# Minibinder design against a TNase-like domain-containing protein

The target is a TNase-like domain-containing protein from Rhodobacterales.

Target sequence: MLLRGRVYVVDGDTITIRRPQIRLFGIDAPELNRPYGIKAKWALVSLCKGHLVAAEIVAQDDYGRTVAKCFLPDGRDLSAEMVKLGLAIDWPKFSGGRYGALEVPNARRKLWLADARQKGRLHVWERFEANQRAPAGGQGQGNSRH

Starting minibinder sequence: QKELEFDLEDTDGVNAKDFDEFLKKLEKEFGDDAGESEEVWVKKEKEMEKRMEKFVKEQRAKKAQ

This is the structural model for those sequences.
């Protein structure tokens, strides 16, 4: 299935073409309220602006989101471009390693939350989310064991 | 044509070359200092967002004239 159209960029690895949200195939970019999230979003906007993007649908993810390989009119793969800019990392579980060689030096140190998610370090991710929200619960878990 | 929100970009009304040029200016100004704390990165990102929103509003206002 192929969709083509102008895009609205949600964040660095998620766009919409008309109605469905489309996750960019095989990469992981920072979310908007995370370090580098705004930079990743605006970089993807800059790549897509003024172009019709072609989305080749590959799958649905575990949350029902459409996953697609997305291309600029000149044939450039949006996932590859985001990784080359240092604003996304390869997600080998889904890409088969397609984008690993394109990662810039220190990409995983710079985008450490995305790297932690891929490595199953959920406590790092959960602590960051708790720090971004208001301190409403007040319930200390005491994750001293990292 | 006009009432389909699905085709609107956050930066509609801004020329693509001007957007890219401004974004590169912001990235140069705020830098990419690997190793800085995430609190510093969050503050930088918020300021960049403010600057981009102002830029977009100004570009749209210019085009509306």
């Amino acid at each position: 299935m192929l969709l083509r159209g102008r895009v609205y960029v949600v964040d660095g690895d998620t766009i919409t073409i008309r109605r469905p949200q489309i996750r960019l195939f095989g990469i992981d970019a920072p979310e908007l309220n995370r370090p580098y999230g705004i930079k990743a979003k605006w970089a993807l906007v800059s790549l897509c602006k003024g172009h019709l993007v072609a989305a080749e649908i590959v799958a649905q993810d575990d949350y029902g989101r459409t996953v697609a390989k997305c291309f600029l009119p000149d044939g450039r793969d949006l996932s590859a471009e985001m990784v080359k800019l240092g604003l996304a990392i390869d997600w080998p579980k889904f890409s088969g390693g397609r984008y690993g060689a394109l990662e810039v030096p220190n990409a995983r140190r710079k985008l450490w939350l995305a790297d932690a998610r891929q490595k199953g370090r959920l406590h790092v991710w959960e602590r960051f989310e708790a720090n971004q929200r208001a301190p409403a619960g007040g319930q200390g878990q005491g994750n001293s064991r990292h | 044509q006009k009432e389909l929100e699905f085709d609107l970009e956050d930066t509609d009304g801004v020329n693509a070359k001007d957007f890219d040029e401004f974004l590169k200016k912001l990235e140069k100004e705020f830098g990419d200092d690997a190793g800085e704390s995430e609190e510093v990165w969050v503050k930088k990102e918020k300021e960049m967002e403010k600057r981009m929103e102002k830029f977009v509003k100004e570009q749209r206002a210019k085009k509306a004239q």

All structures and changes in binding described here are computed predictions, not measurements.

Step 1. Thr11Trp, in a binder loop, is predicted to weaken binding. Thr11 hydrogen-bonds to target Lys49 through both its backbone and its side chain. Tryptophan lacks the hydroxyl and is much bulkier, which may disturb both bonds, but the variant cannot be placed reliably on the target. The starting design remains the baseline.

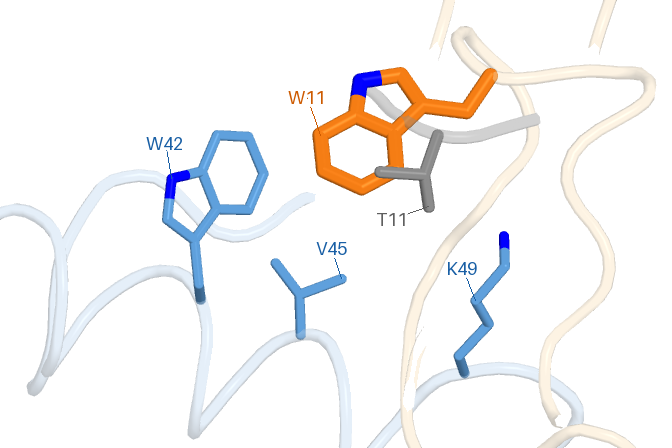
Thr11Trp overlaid on the earlier pose near target Trp42, Val45 and Lys49, with the old side chain gray, the new one orange and target residues blue. Here and below, any dashes link polar atoms that lie close in one sampled model; the text counts only contacts that most of the models share.

Step 2. With Val14Asn in the same loop and Asp20His in the first helix, predicted affinity falls. In the baseline, the backbone of binder Val14 hydrogen-bonds to target Lys49, and binder Asp20 to target Ser46. The variant has no dependable pose to show which replacement is responsible, and neither is kept.

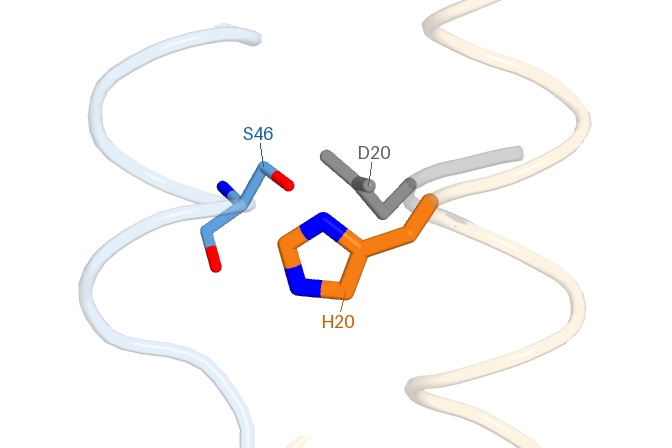
Asp20His overlaid on the earlier pose beside target Ser46.

Step 3. The loop replacement Asp10Phe is predicted to be harmful. Binder Asp10 forms a salt bridge with target Lys41 and rests against target Trp42. Phenylalanine cannot pair with a charge, a plausible cause, although the variant's position is uncertain. Asp10 stays.

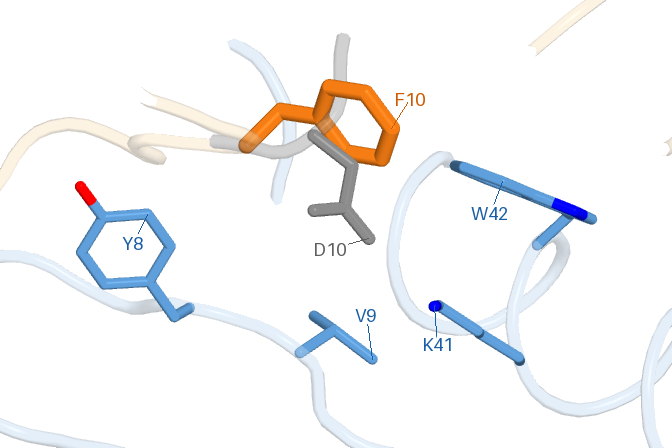
Asp10Phe with target Tyr8, Val9, Lys41 and Trp42.

Step 4. Val14Gln, made alone, is predicted to bind more weakly and is dropped. Binder Val14 holds target Lys49 through its backbone, which glutamine also has, and no reliable pose shows what changes. Both polar amides tried here accompany a loss, so the branched, nonpolar valine may help shape the loop.

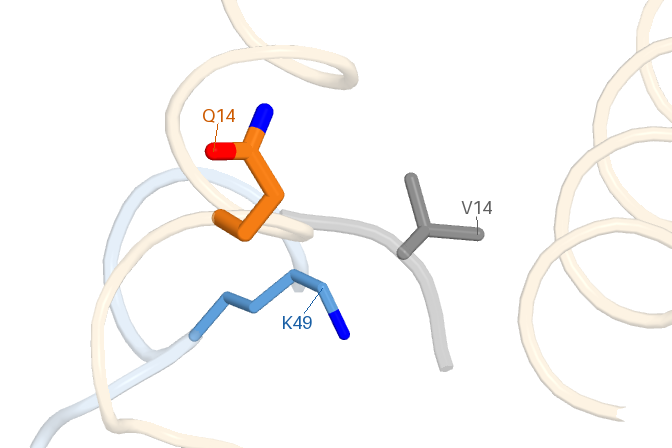
Val14Gln overlaid on the earlier pose beside target Lys49.

Step 5. Phe6Trp, in the binder's strand, lowers predicted affinity. Phe6 has no consistent contact with the target in this baseline, and the variant's placement is unresolved, so contacts do not explain the result. Phe6 is retained.

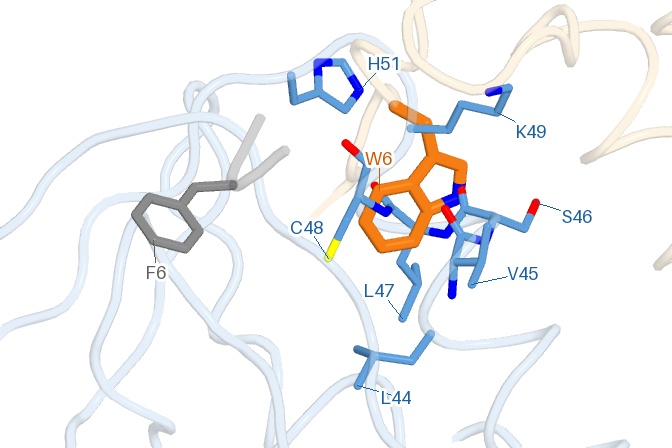
Phe6Trp overlaid on the earlier pose near target Val45, Cys48, Lys49 and His51.

Step 6. Asn15Pro in the loop and Leu23Ala in the first helix are together predicted to be harmful. Binder Asn15 only grazes target Lys49, whereas binder Leu23 lies against target Trp42. Alanine offers less hydrophobic surface and proline constrains the backbone. Either could matter, and there is no trustworthy pose to consult. The baseline is unchanged.

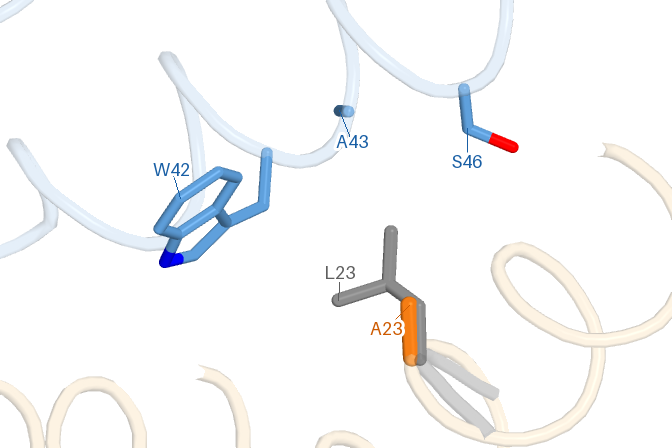
Leu23Ala with target Trp42, Ala43 and Ser46.

Step 7. A variant carrying Phe6Tyr in the strand and Met48Phe in the second helix is predicted to bind more weakly. Binder Phe6 has no stable target contact to lose, while binder Met48 leans on target Lys39. A rigid ring may fit there less well than flexible methionine, but the pose is uncertain and the two effects cannot be separated. Both are discarded.

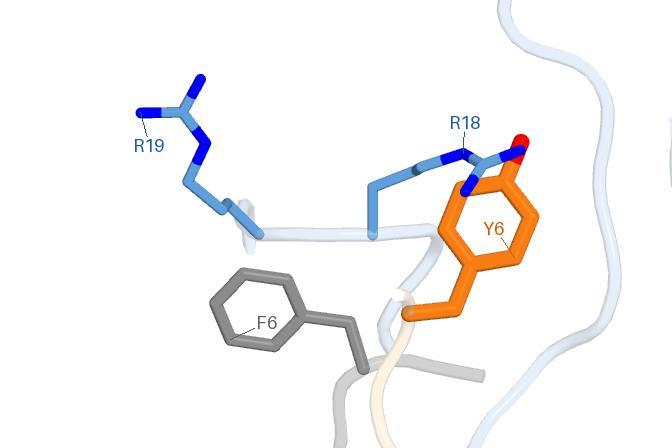
Phe6Tyr overlaid on the earlier pose near target Arg18 and Arg19.

Step 8. Ala34Ile, in the loop between the binder's helices, is predicted to tighten binding. Alanine makes no lasting contact, but isoleucine reaches target Lys110. A lysine's hydrocarbon stem offers nonpolar surface, which the larger side chain probably exploits. This design becomes the baseline.

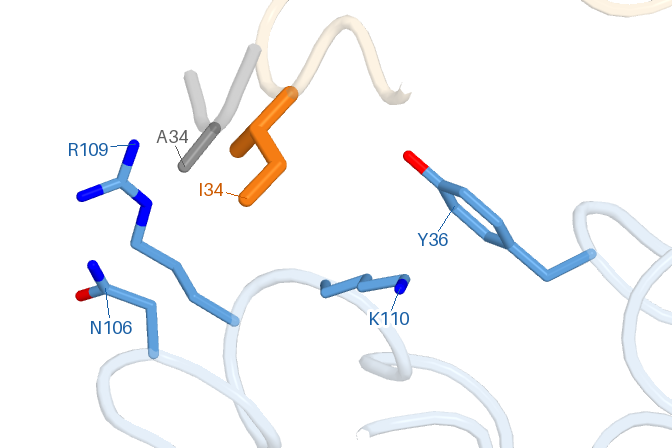
Ala34Ile with target Tyr36, Asn106, Arg109 and Lys110.

Step 9. With Asp7Glu in the strand, predicted affinity falls sharply. Binder Asp7 hydrogen-bonds to the backbone of target Arg18 in this baseline, and the variant has no reliable pose. The charge is the same, so the extra length may be the problem, though the contacts do not account for so large a loss. Asp7 stays.

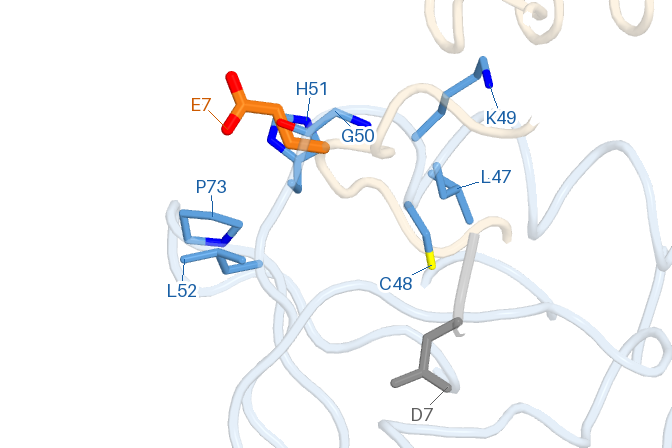
Asp7Glu overlaid on the earlier pose near target Lys49, Gly50, His51 and Leu52.

Step 10. Met48Lys, in the second helix, is predicted to be very harmful and is dropped. Binder Met48 packs against target Lys39, so the replacement would exchange a nonpolar contact for two neighboring positive charges. Repulsion is a reasonable inference, but the variant cannot be positioned with confidence.

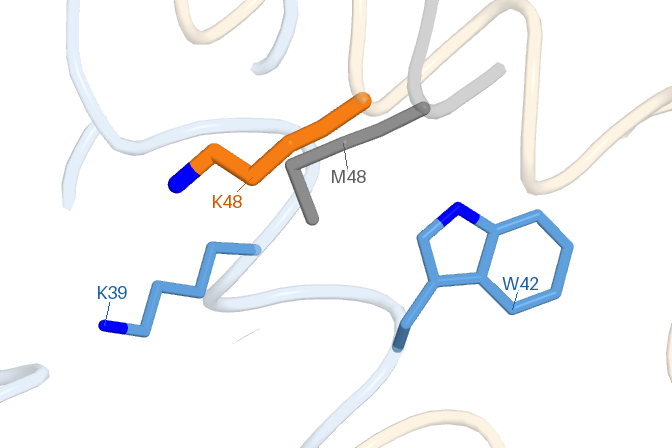
Met48Lys with target Lys39 and Trp42.

Step 11. Asp20Lys and Glu27Met, both in the first helix, raise predicted affinity. Binder residue 20 trades its hydrogen bond to target Ser46 for packing against it. Binder Met27 lies against target Lys39, where glutamate had no regular partner. Added nonpolar contact may explain the gain, but neither replacement is tested alone. Both enter the baseline.

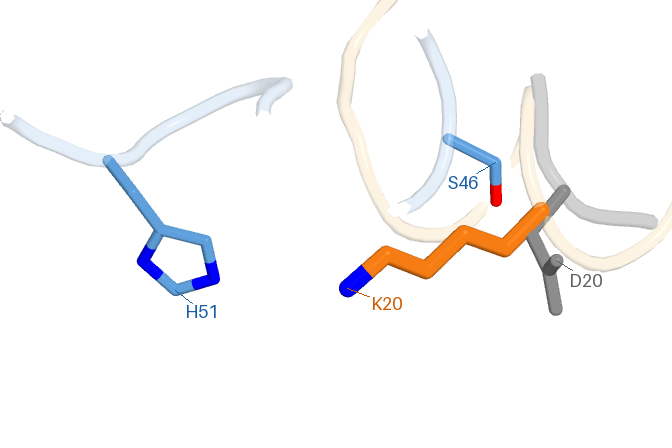
Asp20Lys with target Ser46 and His51.

Step 12. Glu5Arg in the strand, combined with Asn15Trp in the loop, is predicted to bind much more weakly. Binder Glu5 has no steady partner and binder Asn15 merely brushes target Lys49. With no dependable pose for the variant, the contacts cannot say whether the reversed charge or the added bulk is to blame. Neither is kept.

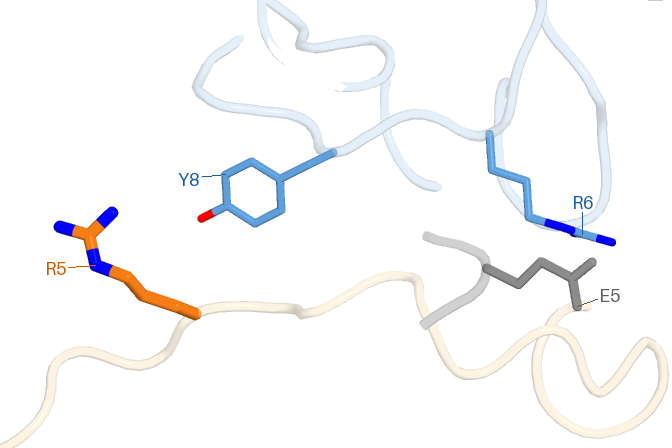
Glu5Arg overlaid on the earlier pose near target Arg6 and Tyr8.

Step 13. Glu49Asp, in the second helix, is predicted to be helpful. Binder Glu49 only packs against target Ile38. Aspartate keeps that contact and adds a salt bridge to target Lys41 and a hydrogen bond to target Trp42, so the shorter chain seems to place the carboxylate better. The pose also shifts: binder Met27 meets target Ala43, and binder Glu45 gains hydrogen bonds to the backbone of target Gly37 and Ile38. Asp49 is carried forward.

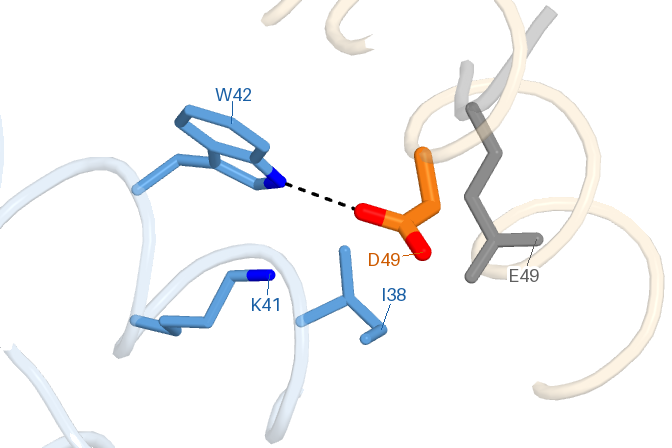
Glu49Asp with target Ile38, Lys41 and Trp42.

Step 14. Predicted affinity falls with Leu23Tyr in the first helix. The tyrosine extends leucine's contact with target Trp42 to Ala43 and Ser46, but the binder moves. Binder Lys20 and Met48 gain contacts with target Lys49 and Ile38, respectively, while the backbones of binder Thr11 and Val14 lose their hydrogen bonds to Lys49 and binder Met27 leaves Ala43. The ring appears to gain local contact at the expense of the loop's hold. Leu23 stays.

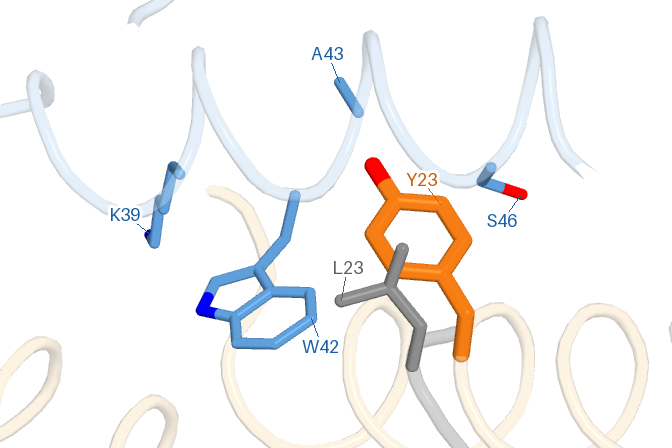
Leu23Tyr with target Lys39, Trp42, Ala43 and Ser46.

Step 15. Glu3Ala, in a loop near the binder's N-terminus, and Asp7Ser, in its strand, leave predicted affinity about the same. Binder Glu3 has no consistent contact, and Asp7 by now hardly reaches target Arg18. In the variant, Ala3 pairs backbone to backbone with target Leu3, and Ser7 does so with target Gly5 and Val7 while also hydrogen-bonding to Arg6. Binder Lys2 and Leu4 gain contacts too. Why these additions bring no net benefit is unclear, and the baseline stands.

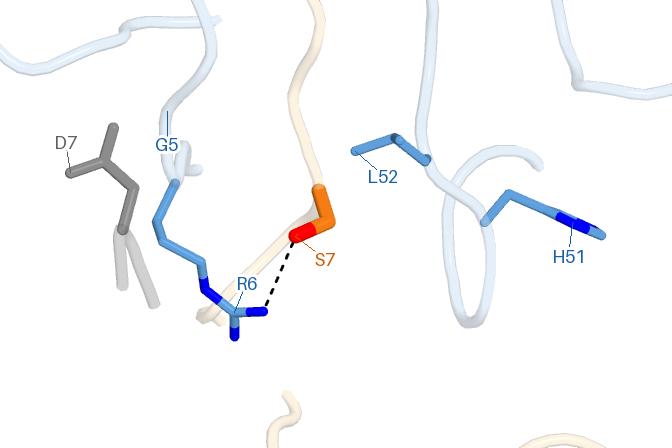
Asp7Ser near target Gly5, Arg6, His51 and Leu52, with the old binder overlaid on the new pose.

Step 16. Val42Ile, in the second helix, is predicted to be harmless but no improvement. Binder Val42 only skims target Asn33 and Pro35, and isoleucine makes no steady contact, so little seems to be at stake. Val42 is retained.

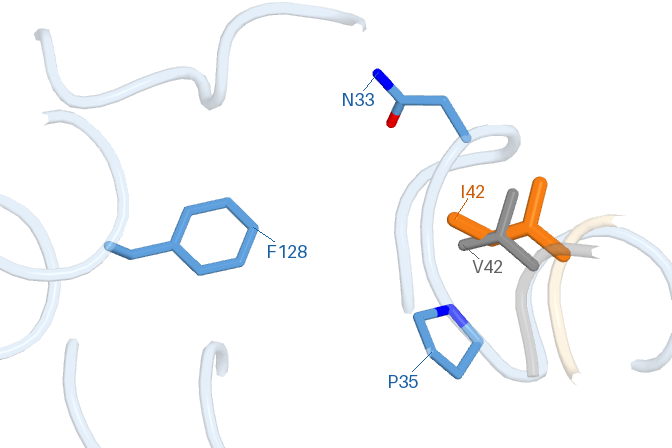
Val42Ile with target Asn33, Pro35 and Phe128.

Step 17. Leu4Phe, in the strand, makes no real difference to predicted binding. Neither side chain engages the target consistently. As the pose shifts, the backbone of binder Gly31 gains a hydrogen bond to target Lys39, while binder Glu38 and Trp41 lose their packing with target Phe128 and Tyr36, respectively. These changes may cancel, and the baseline keeps Leu4.

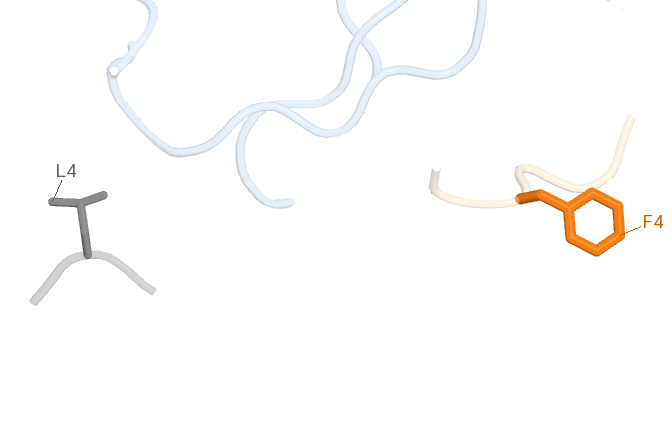
Leu4Phe with the old binder overlaid on the new pose and no target residue near enough to draw.

Step 18. Leu4Phe together with Trp41Gln, in the second helix, is predicted to bind more tightly. Binder Phe4 now lies against target Leu2, Leu3 and Arg4, and Gln41 keeps the tryptophan's contacts with target Pro35 and Tyr36. In the shifted pose, binder Asp7 forms a salt bridge with target Arg6, binder Leu8 meets target Val7, and binder Lys20 hydrogen-bonds to the backbone of target Lys49. Binder Glu38 loses target Phe128, and binder Glu45 loses a salt bridge to target Lys39. Since Phe4 alone is neutral, Gln41 matters, either by itself or in combination. Its smaller size may let the binder's strand settle onto the target. Both join the baseline.

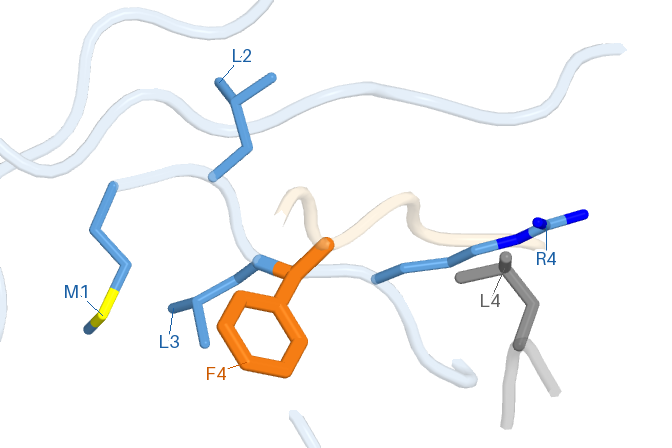
Leu4Phe with target Met1, Leu2, Leu3 and Arg4, with the old binder overlaid on the new pose.

Step 19. Leu23Val in the first helix and Glu45Asn in the second cause a steep fall in predicted affinity. Binder residue 23 leaves target Trp42 for Ser46. Binder Glu45 hydrogen-bonds to the target backbone from Tyr36 through Lys39, whereas Asn45 bonds only to the backbone of Arg34 and packs against Ile38. Binder Met27 and Gly31 gain contacts, but the Asp7 and Leu8 contacts from step 18 disappear, as does the packing of binder Asp32 on target Tyr36. Losing the Glu45 network is a likely cause, though Val23 may contribute. Neither is kept.

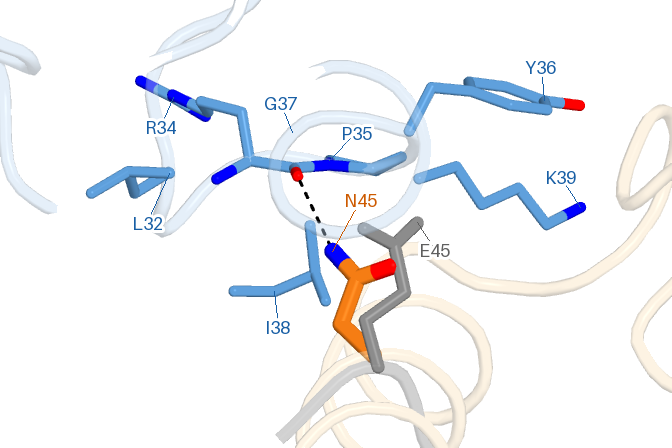
Glu45Asn with target Arg34, Tyr36, Gly37, Ile38 and Lys39.

The best design is the baseline from step 18, carrying Leu4Phe, Asp20Lys, Glu27Met, Ala34Ile, Trp41Gln and Glu49Asp. It is predicted to bind much more tightly than the starting design, and its interface is modelled with confidence.

Final sequence: QKEFEFDLEDTDGVNAKDFKEFLKKLMKEFGDDIGESEEVQVKKEKEMDKRMEKFVKEQRAKKAQ

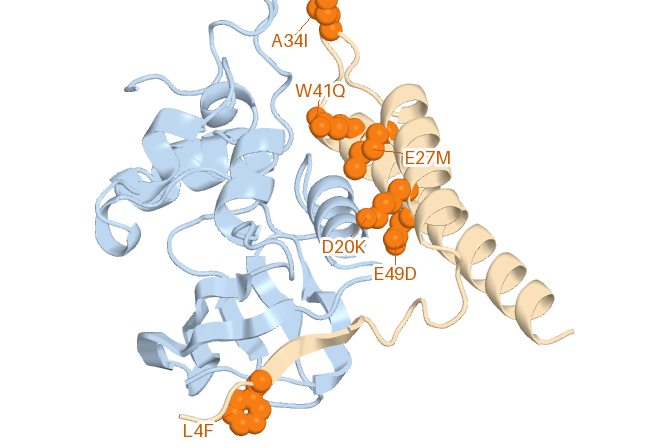
The final complex, with the target pale blue, the binder pale orange and side chains that differ from the start as orange spheres.

The predictions favor a binder that covers the target helix running from Gly37 to Cys48 with nonpolar side chains of suitable size. Binder Phe19, Leu23 and Met52 pack around target Trp42, and Met27 and Met48 lie against target Lys39. Acidic groups supply the polar anchors: binder Glu45 caps the backbone at the start of that helix, the short Asp49 pairs with target Lys41 and Trp42, and Asp32 bridges to target Lys39 and Lys110.

At the helix's other end, the models favor keeping binder Thr11 and Val14, which hold target Lys49 along with Lys20. The binder's strand adds hydrophobic contact near the target's N-terminus through Phe4, Phe6 and Leu8, while binder Asp7 and Asp12 pair with target Arg6. This arrangement comes with glutamine in place of tryptophan at binder position 41. Isoleucine is favored over alanine at binder position 34, although its contact with target Lys110 is not evident in the final model.

The predictions argue against large aromatic replacements at binder positions 6, 10, 11 and 23, glutamine at 14, glutamate at 7 and a positive charge at 48. Shortening binder Leu23 or Glu45 also looks risky, though each was tried only alongside another replacement. Extra contacts do not by themselves raise predicted affinity, particularly when they displace the hydrogen bonds already holding the binder in place.